# Fitting a nanobody to a CENP-V/GFA domain protein

The surface this nanobody covers belongs to a CENP-V/GFA domain-containing protein from Azospirillum. It combines strands bearing hydrophobic side chains with a short stretch of helix and several loops, and it is dotted with acidic residues.

Target sequence: MSGSGNKRETLSGGCLCGGVRFLLAERPDGVVTCHCGQCRRFHGHIGAYITVPRDTVIFDADETLTWYRSSDFAERGFCGRCGSSLFWKGDGKSEIEIAAGSLDQPTGLTTLCHGYVEDKADYYEITDGLKQFPGSSEVE

Starting binder sequence: QLQLVESGGGLVQAGGSLRLSCTASGSAKQMGWFRQGPGKEREFVAYINLETGTVYYADSVKGRFTISRDNAKNTLYLQMNSLKSEDTAVYYCAAQGPGSRFKAVWGKGTRVTVSS

Every structure and outcome here is a computed prediction, untested in the laboratory. Residues are numbered sequentially along each chain, without an antibody numbering scheme.

At the outset, binder F34 and W106 rest against target L23, binder F44 lies on target T10 and A25, and binder E41 and R42 form salt bridges with target R8 and D60, respectively. Other contacts run along target D55 to D62. Each variant makes one substitution in the running best, which at first is the starting binder.

## Around target D55 and I58

Does N49→H help or hurt binding? It is predicted to hurt badly. Binder N49 sits against target D55 and hydrogen-bonds to it, whereas the histidine variant cannot be placed on the target with confidence. Histidine can also donate a hydrogen bond, but its ring probably cannot reproduce the geometry of the small amide. N49 stays.

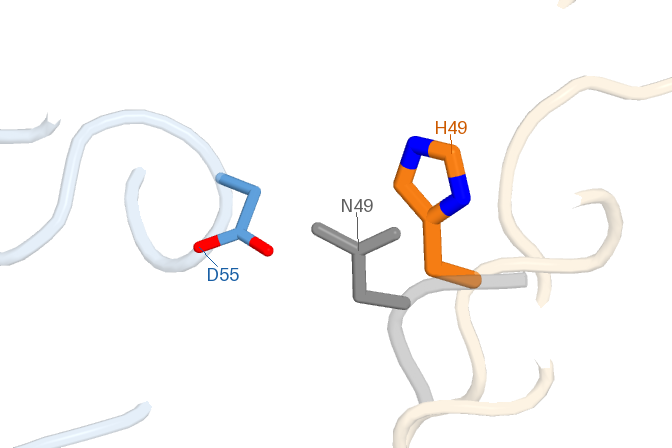
N49→H beside target D55, with the old side chain in gray, the new one in orange and the target in blue. Dashes in these pictures mark polar contacts in a single prediction; the text goes by what most predictions agree on, which may be fewer bonds.

Might Q96→Y be expected to bind more poorly? Yes, much poorer binding is expected. Binder Q96 leans on target I58, and with tyrosine there no reliable bound arrangement emerges. An aromatic ring can be a good partner for isoleucine, but this site may need the slimmer, more flexible glutamine.

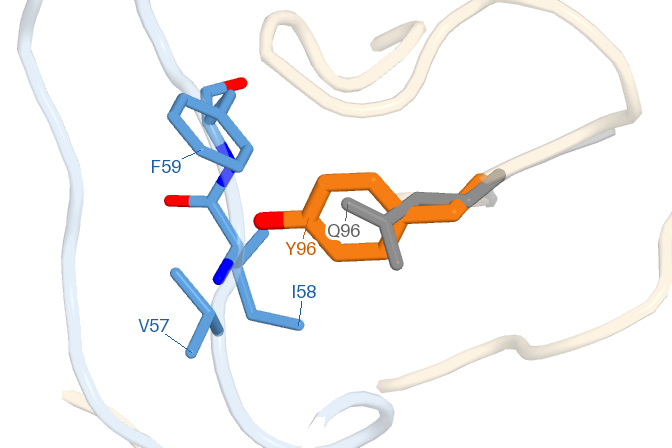
Q96→Y laid onto the earlier design's pose, with target V57, I58 and F59.

Should you worry that Q96→W might spoil binding? Yes, binding is predicted to worsen. Again the glutamine that touches target I58 is gone and the complex becomes uncertain. Tryptophan is larger than tyrosine yet costs less, so bulk alone does not explain the results. Neither ring is carried forward.

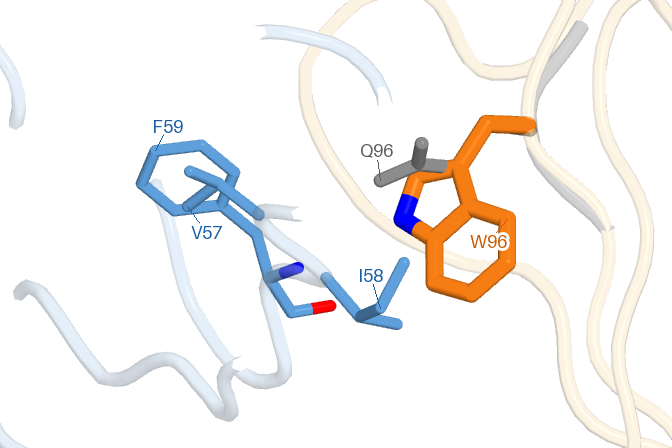
Q96→W superimposed on the earlier design's pose, near target V57, I58 and F59.

What does Y56→Q do to affinity? Predicted affinity falls sharply. Binder Y56 spreads across target E26, D55 and T56 while hydrogen-bonding to D55, and without it the binder's placement is doubtful. Glutamine keeps a polar tip but presumably cannot replace the broad face of the ring, so Y56 remains.

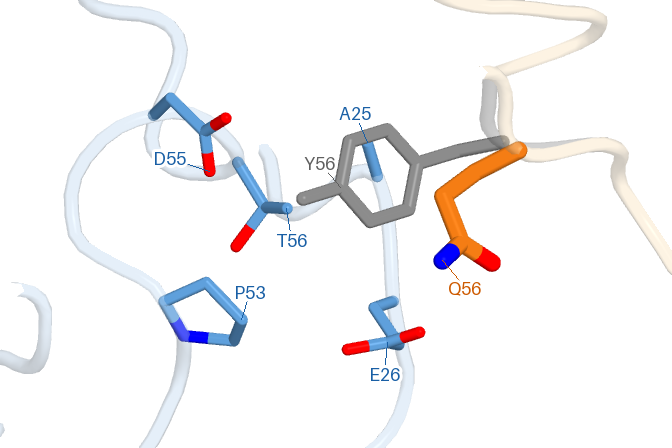
Y56→Q laid onto the earlier design's pose, among target A25, E26, P53, D55 and T56.

How would you sum up the consequence of Y47→R? Modelled binding is greatly reduced. Binder Y47 lies against target I58, while the arginine variant settles into no convincing position. A positive charge may look attractive on an acidic surface, but the immediate partner here is hydrophobic and probably suits it poorly. The starting binder is still the running best.

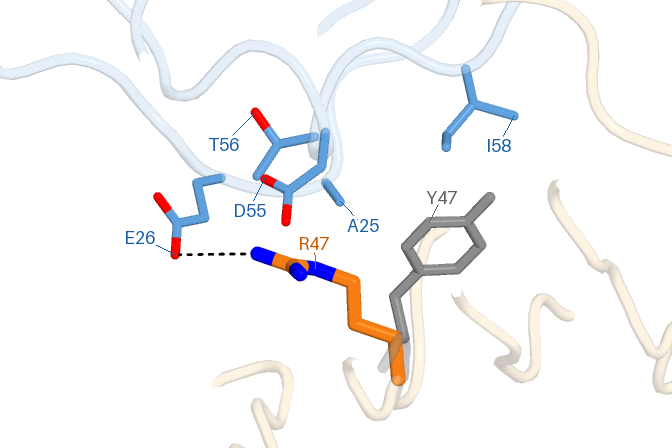
Y47→R with target A25, E26, D55, T56 and I58.

Following Y47→F, how does the binder compare with the running best? It is predicted to bind better. The ring still meets target I58, and binder Q96 gains a hydrogen bond to the backbone of target F59. The tyrosine hydroxyl makes no hydrogen bond to the target, so removing it may spare the cost of partly burying a polar group. F47 is carried forward.

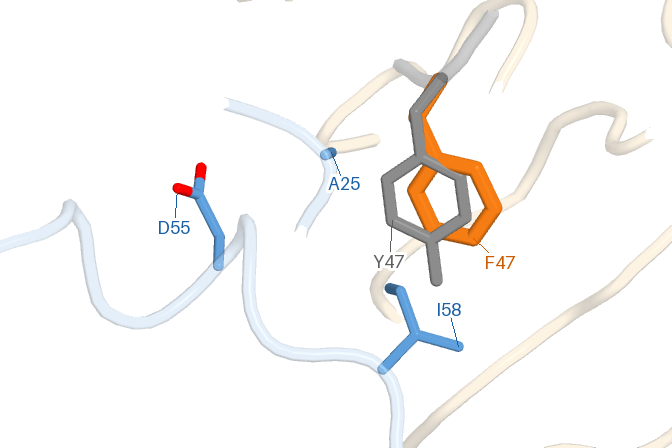
Y47→F with target A25, D55 and I58.

## Along target F59 to D62 and the neighbouring helix

Does F102→I hurt or help? The prediction is that it helps. In the running best, binder F102 engages the target only through a backbone hydrogen bond to D62. Isoleucine keeps that bond and nestles against target F59 and D62, while binder R101 and K103 pick up contacts with target E63 and A61, respectively. The smaller, branched side chain may let the whole segment sit closer. I102 joins F47 in the running best.

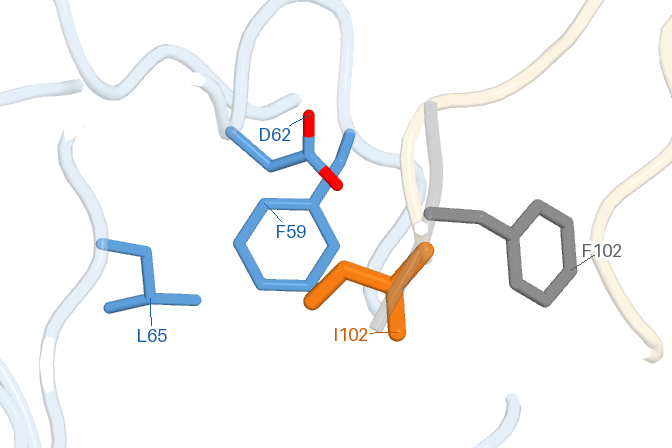
F102→I with target F59, D62 and L65.

Might K103→R weaken binding? No, computed binding is about the same. Both side chains touch target D60, and the backbone hydrogen bond to target D62 persists. Arginine trades contact with target A61 for D62, and binder R101 lets go of target E63. One long, positively charged side chain seems to stand in for another, and with no clear gain K103 stays.

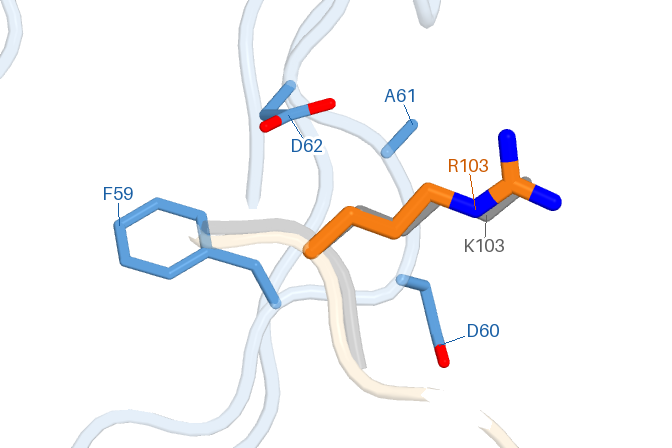
K103→R alongside target F59, D60, A61 and D62.

Is A104→L a reason to worry about binding? Yes, it is predicted to become far worse. Binder A104 pairs with target F59 through a hydrogen bond between their backbones, and the leucine variant yields no trustworthy complex. Such pairing holds the chains close together, perhaps too close for a side chain of leucine's reach. The substitution is dropped.

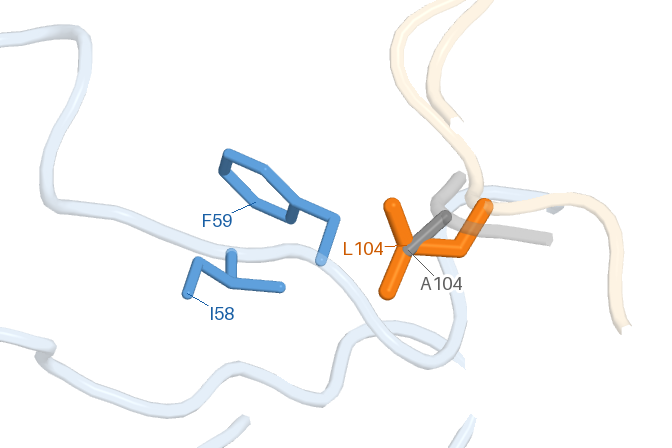
A104→L next to target I58 and F59.

What effect does Y56→N have on affinity? Computed affinity drops steeply. Where tyrosine covers target E26, D55 and T56, asparagine only grazes target A25, E26 and T56, and its hydrogen bond to D55 is missing. Binder N49 also loses its packing against target D55, as does binder R101 against target D62 and E63. As with glutamine, an amide seems a poor replacement for the ring, and Y56 is retained.

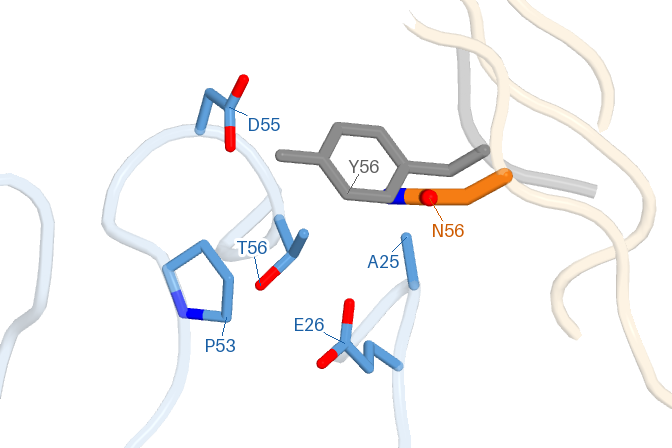
Y56→N among target A25, E26, P53, D55 and T56.

What, in short, does K103→H mean for binding? Much weaker binding is predicted. The lysine runs along target D60 and A61, with its backbone bonded to target D62, whereas histidine leaves the docking uncertain. Histidine is shorter and mostly uncharged at neutral pH, which probably makes it a poorer match for this acidic stretch. K103 stays.

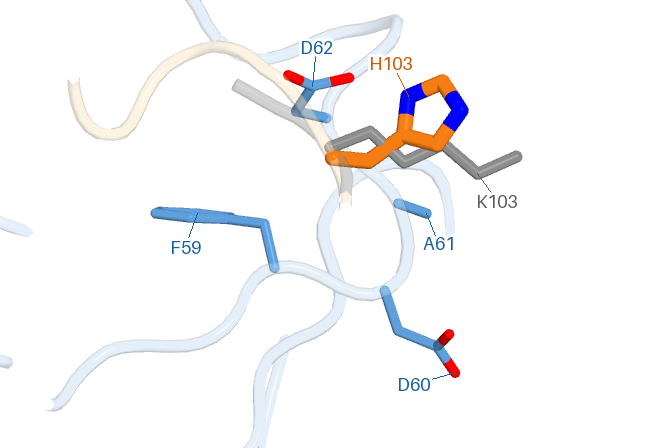
K103→H alongside target F59, D60, A61 and D62.

After A104→V, how does the binder compare with the running best? It is expected to bind better. Valine preserves the backbone pairing with target F59 and adds contact with target I58. It is shorter than leucine and favors extended backbones, which may explain their different fates.

Elsewhere, binder K103 gains contact with target F59. Binder R42 loses its salt bridge to target D60, and binder Q96 loses both its contact with target I58 and a hydrogen bond to the backbone of target V57. A design can therefore improve while shedding interactions, and V104 is carried forward with F47 and I102.

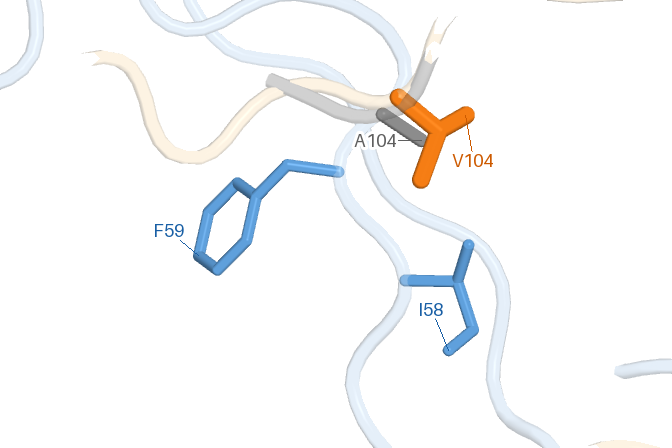
A104→V next to target I58 and F59.

## Target I58 and the flanking aspartates

Does F47→V help or hurt? It hurts predicted binding severely. Binder F47 reaches target I58, but with valine the binder finds no dependable fit. Hydrophobicity alone is apparently insufficient at this position, where the reach and flat face of a ring seem to matter. The running best is unchanged.

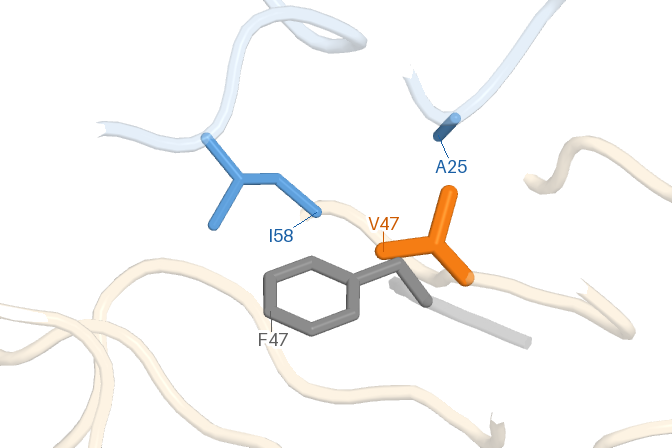
F47→V with target A25 and I58.

Would you expect K103→F to bind more poorly? Yes, and the predicted loss is large. Lysine now touches target F59, D60 and D62, while the phenylalanine variant has no well-defined binding position. Together with the arginine and histidine results, this suggests a need for a long, flexible, positive side chain, even though lysine shows no salt bridge here. K103 is kept.

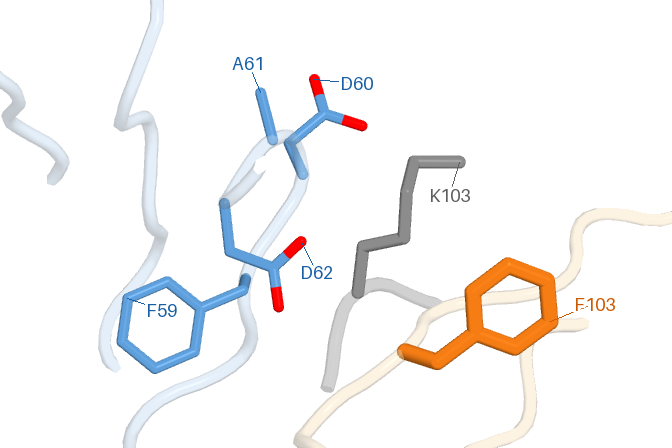
K103→F alongside target F59, D60, A61 and D62.

Should N49→R make you fear for binding? Yes, modelled binding deteriorates badly. Arginine could in principle form a salt bridge with target D55, but replacing the hydrogen-bonded asparagine leaves the complex unresolved. The long side chain may simply overshoot so close a partner, and it is not adopted.

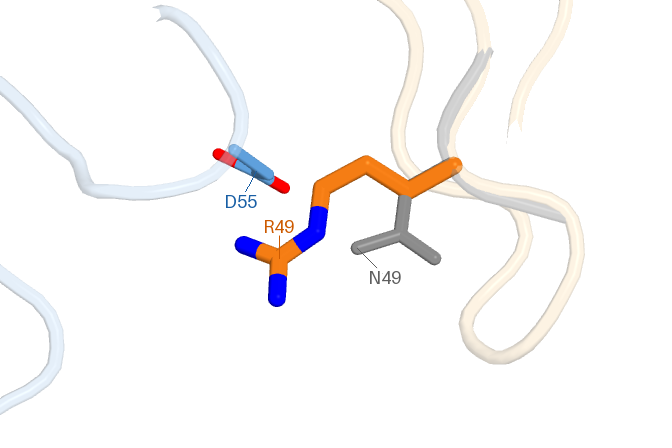
N49→R laid onto the earlier design's pose, beside target D55.

How does N49→T affect affinity? Expected affinity decreases greatly. Threonine only brushes target D55 and makes no hydrogen bond to it. Binder Q30 also loses its packing against D55, and binder E43 comes near the similarly charged target E9. With histidine and arginine failing too, the particular length and shape of asparagine appear to matter, and N49 remains.

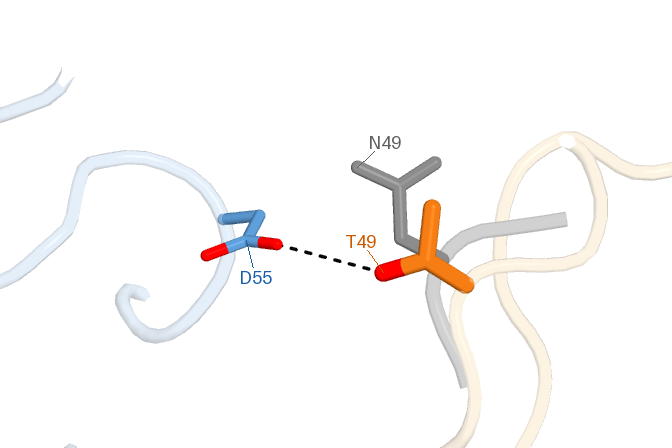
N49→T beside target D55.

What is the upshot of F47→W for binding? Predicted binding is enhanced. Tryptophan maintains the contact with target I58 and adds a hydrogen bond to the backbone of target D55. Binder Q30 gives up its own bond to that backbone, and binder K103 loses contact with target F59. The indole seems to combine the ring this position favors with a donor better placed than tyrosine's hydroxyl. W47 is carried forward.

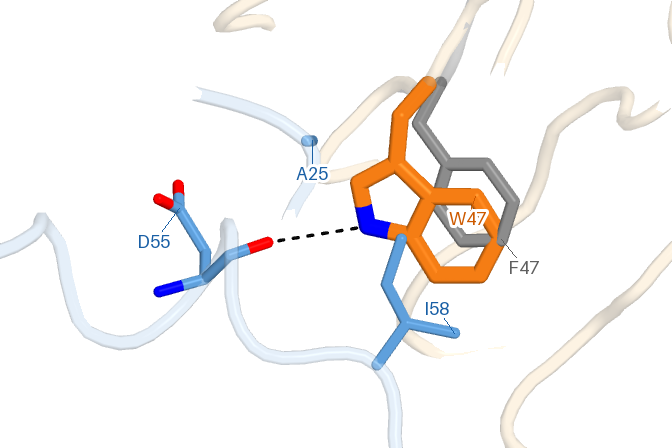
F47→W with target A25, D55 and I58.

## The interface as a whole

The overall best design carries Y47→W/F102→I/A104→V. It is predicted to bind far better than the starting nanobody, and its interface is modelled with confidence.

Final binder sequence: QLQLVESGGGLVQAGGSLRLSCTASGSAKQMGWFRQGPGKEREFVAWINLETGTVYYADSVKGRFTISRDNAKNTLYLQMNSLKSEDTAVYYCAAQGPGSRIKVVWGKGTRVTVSS

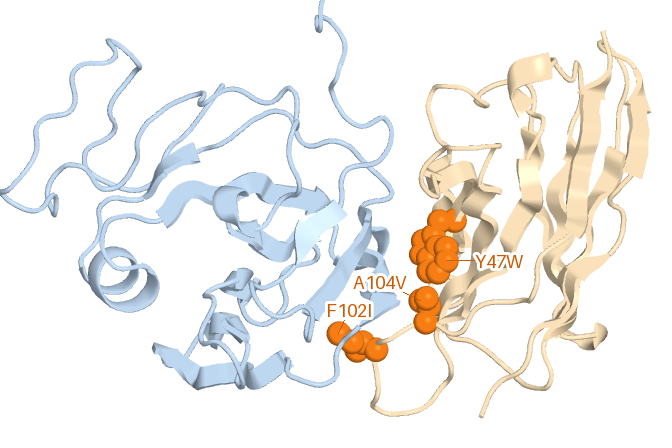
The final complex, with the target in pale blue, the binder in pale orange and the side chains of Y47→W/F102→I/A104→V as orange spheres.

The predictions favor a binder that covers target I58 with well-fitted hydrophobic side chains. Binder position 47 wants an aromatic ring, with tryptophan the best of those tried, and rejects arginine and valine. Position 104, paired with the backbone of target F59, favors compact valine over alanine and does badly with leucine. Nearby, isoleucine suits position 102 better than phenylalanine.

The target's acidic residues call for specific partners. At target D55, the predictions favor asparagine at binder position 49 and tyrosine at 56. Beside target D60 and D62, they favor lysine or arginine at binder position 103. Binder Q30, F34, E41, F44, R101 and W106 also contact the target in the final design, though no variant tests their importance.

On this computed evidence, avoid large aromatics at binder position 96, histidine or phenylalanine at 103, amides at 56, and histidine, arginine or threonine at 49. Do not add positive charge merely because the surface is acidic: the favored substitutions are uncharged and preserve the backbone hydrogen bonds along target F59 to D62.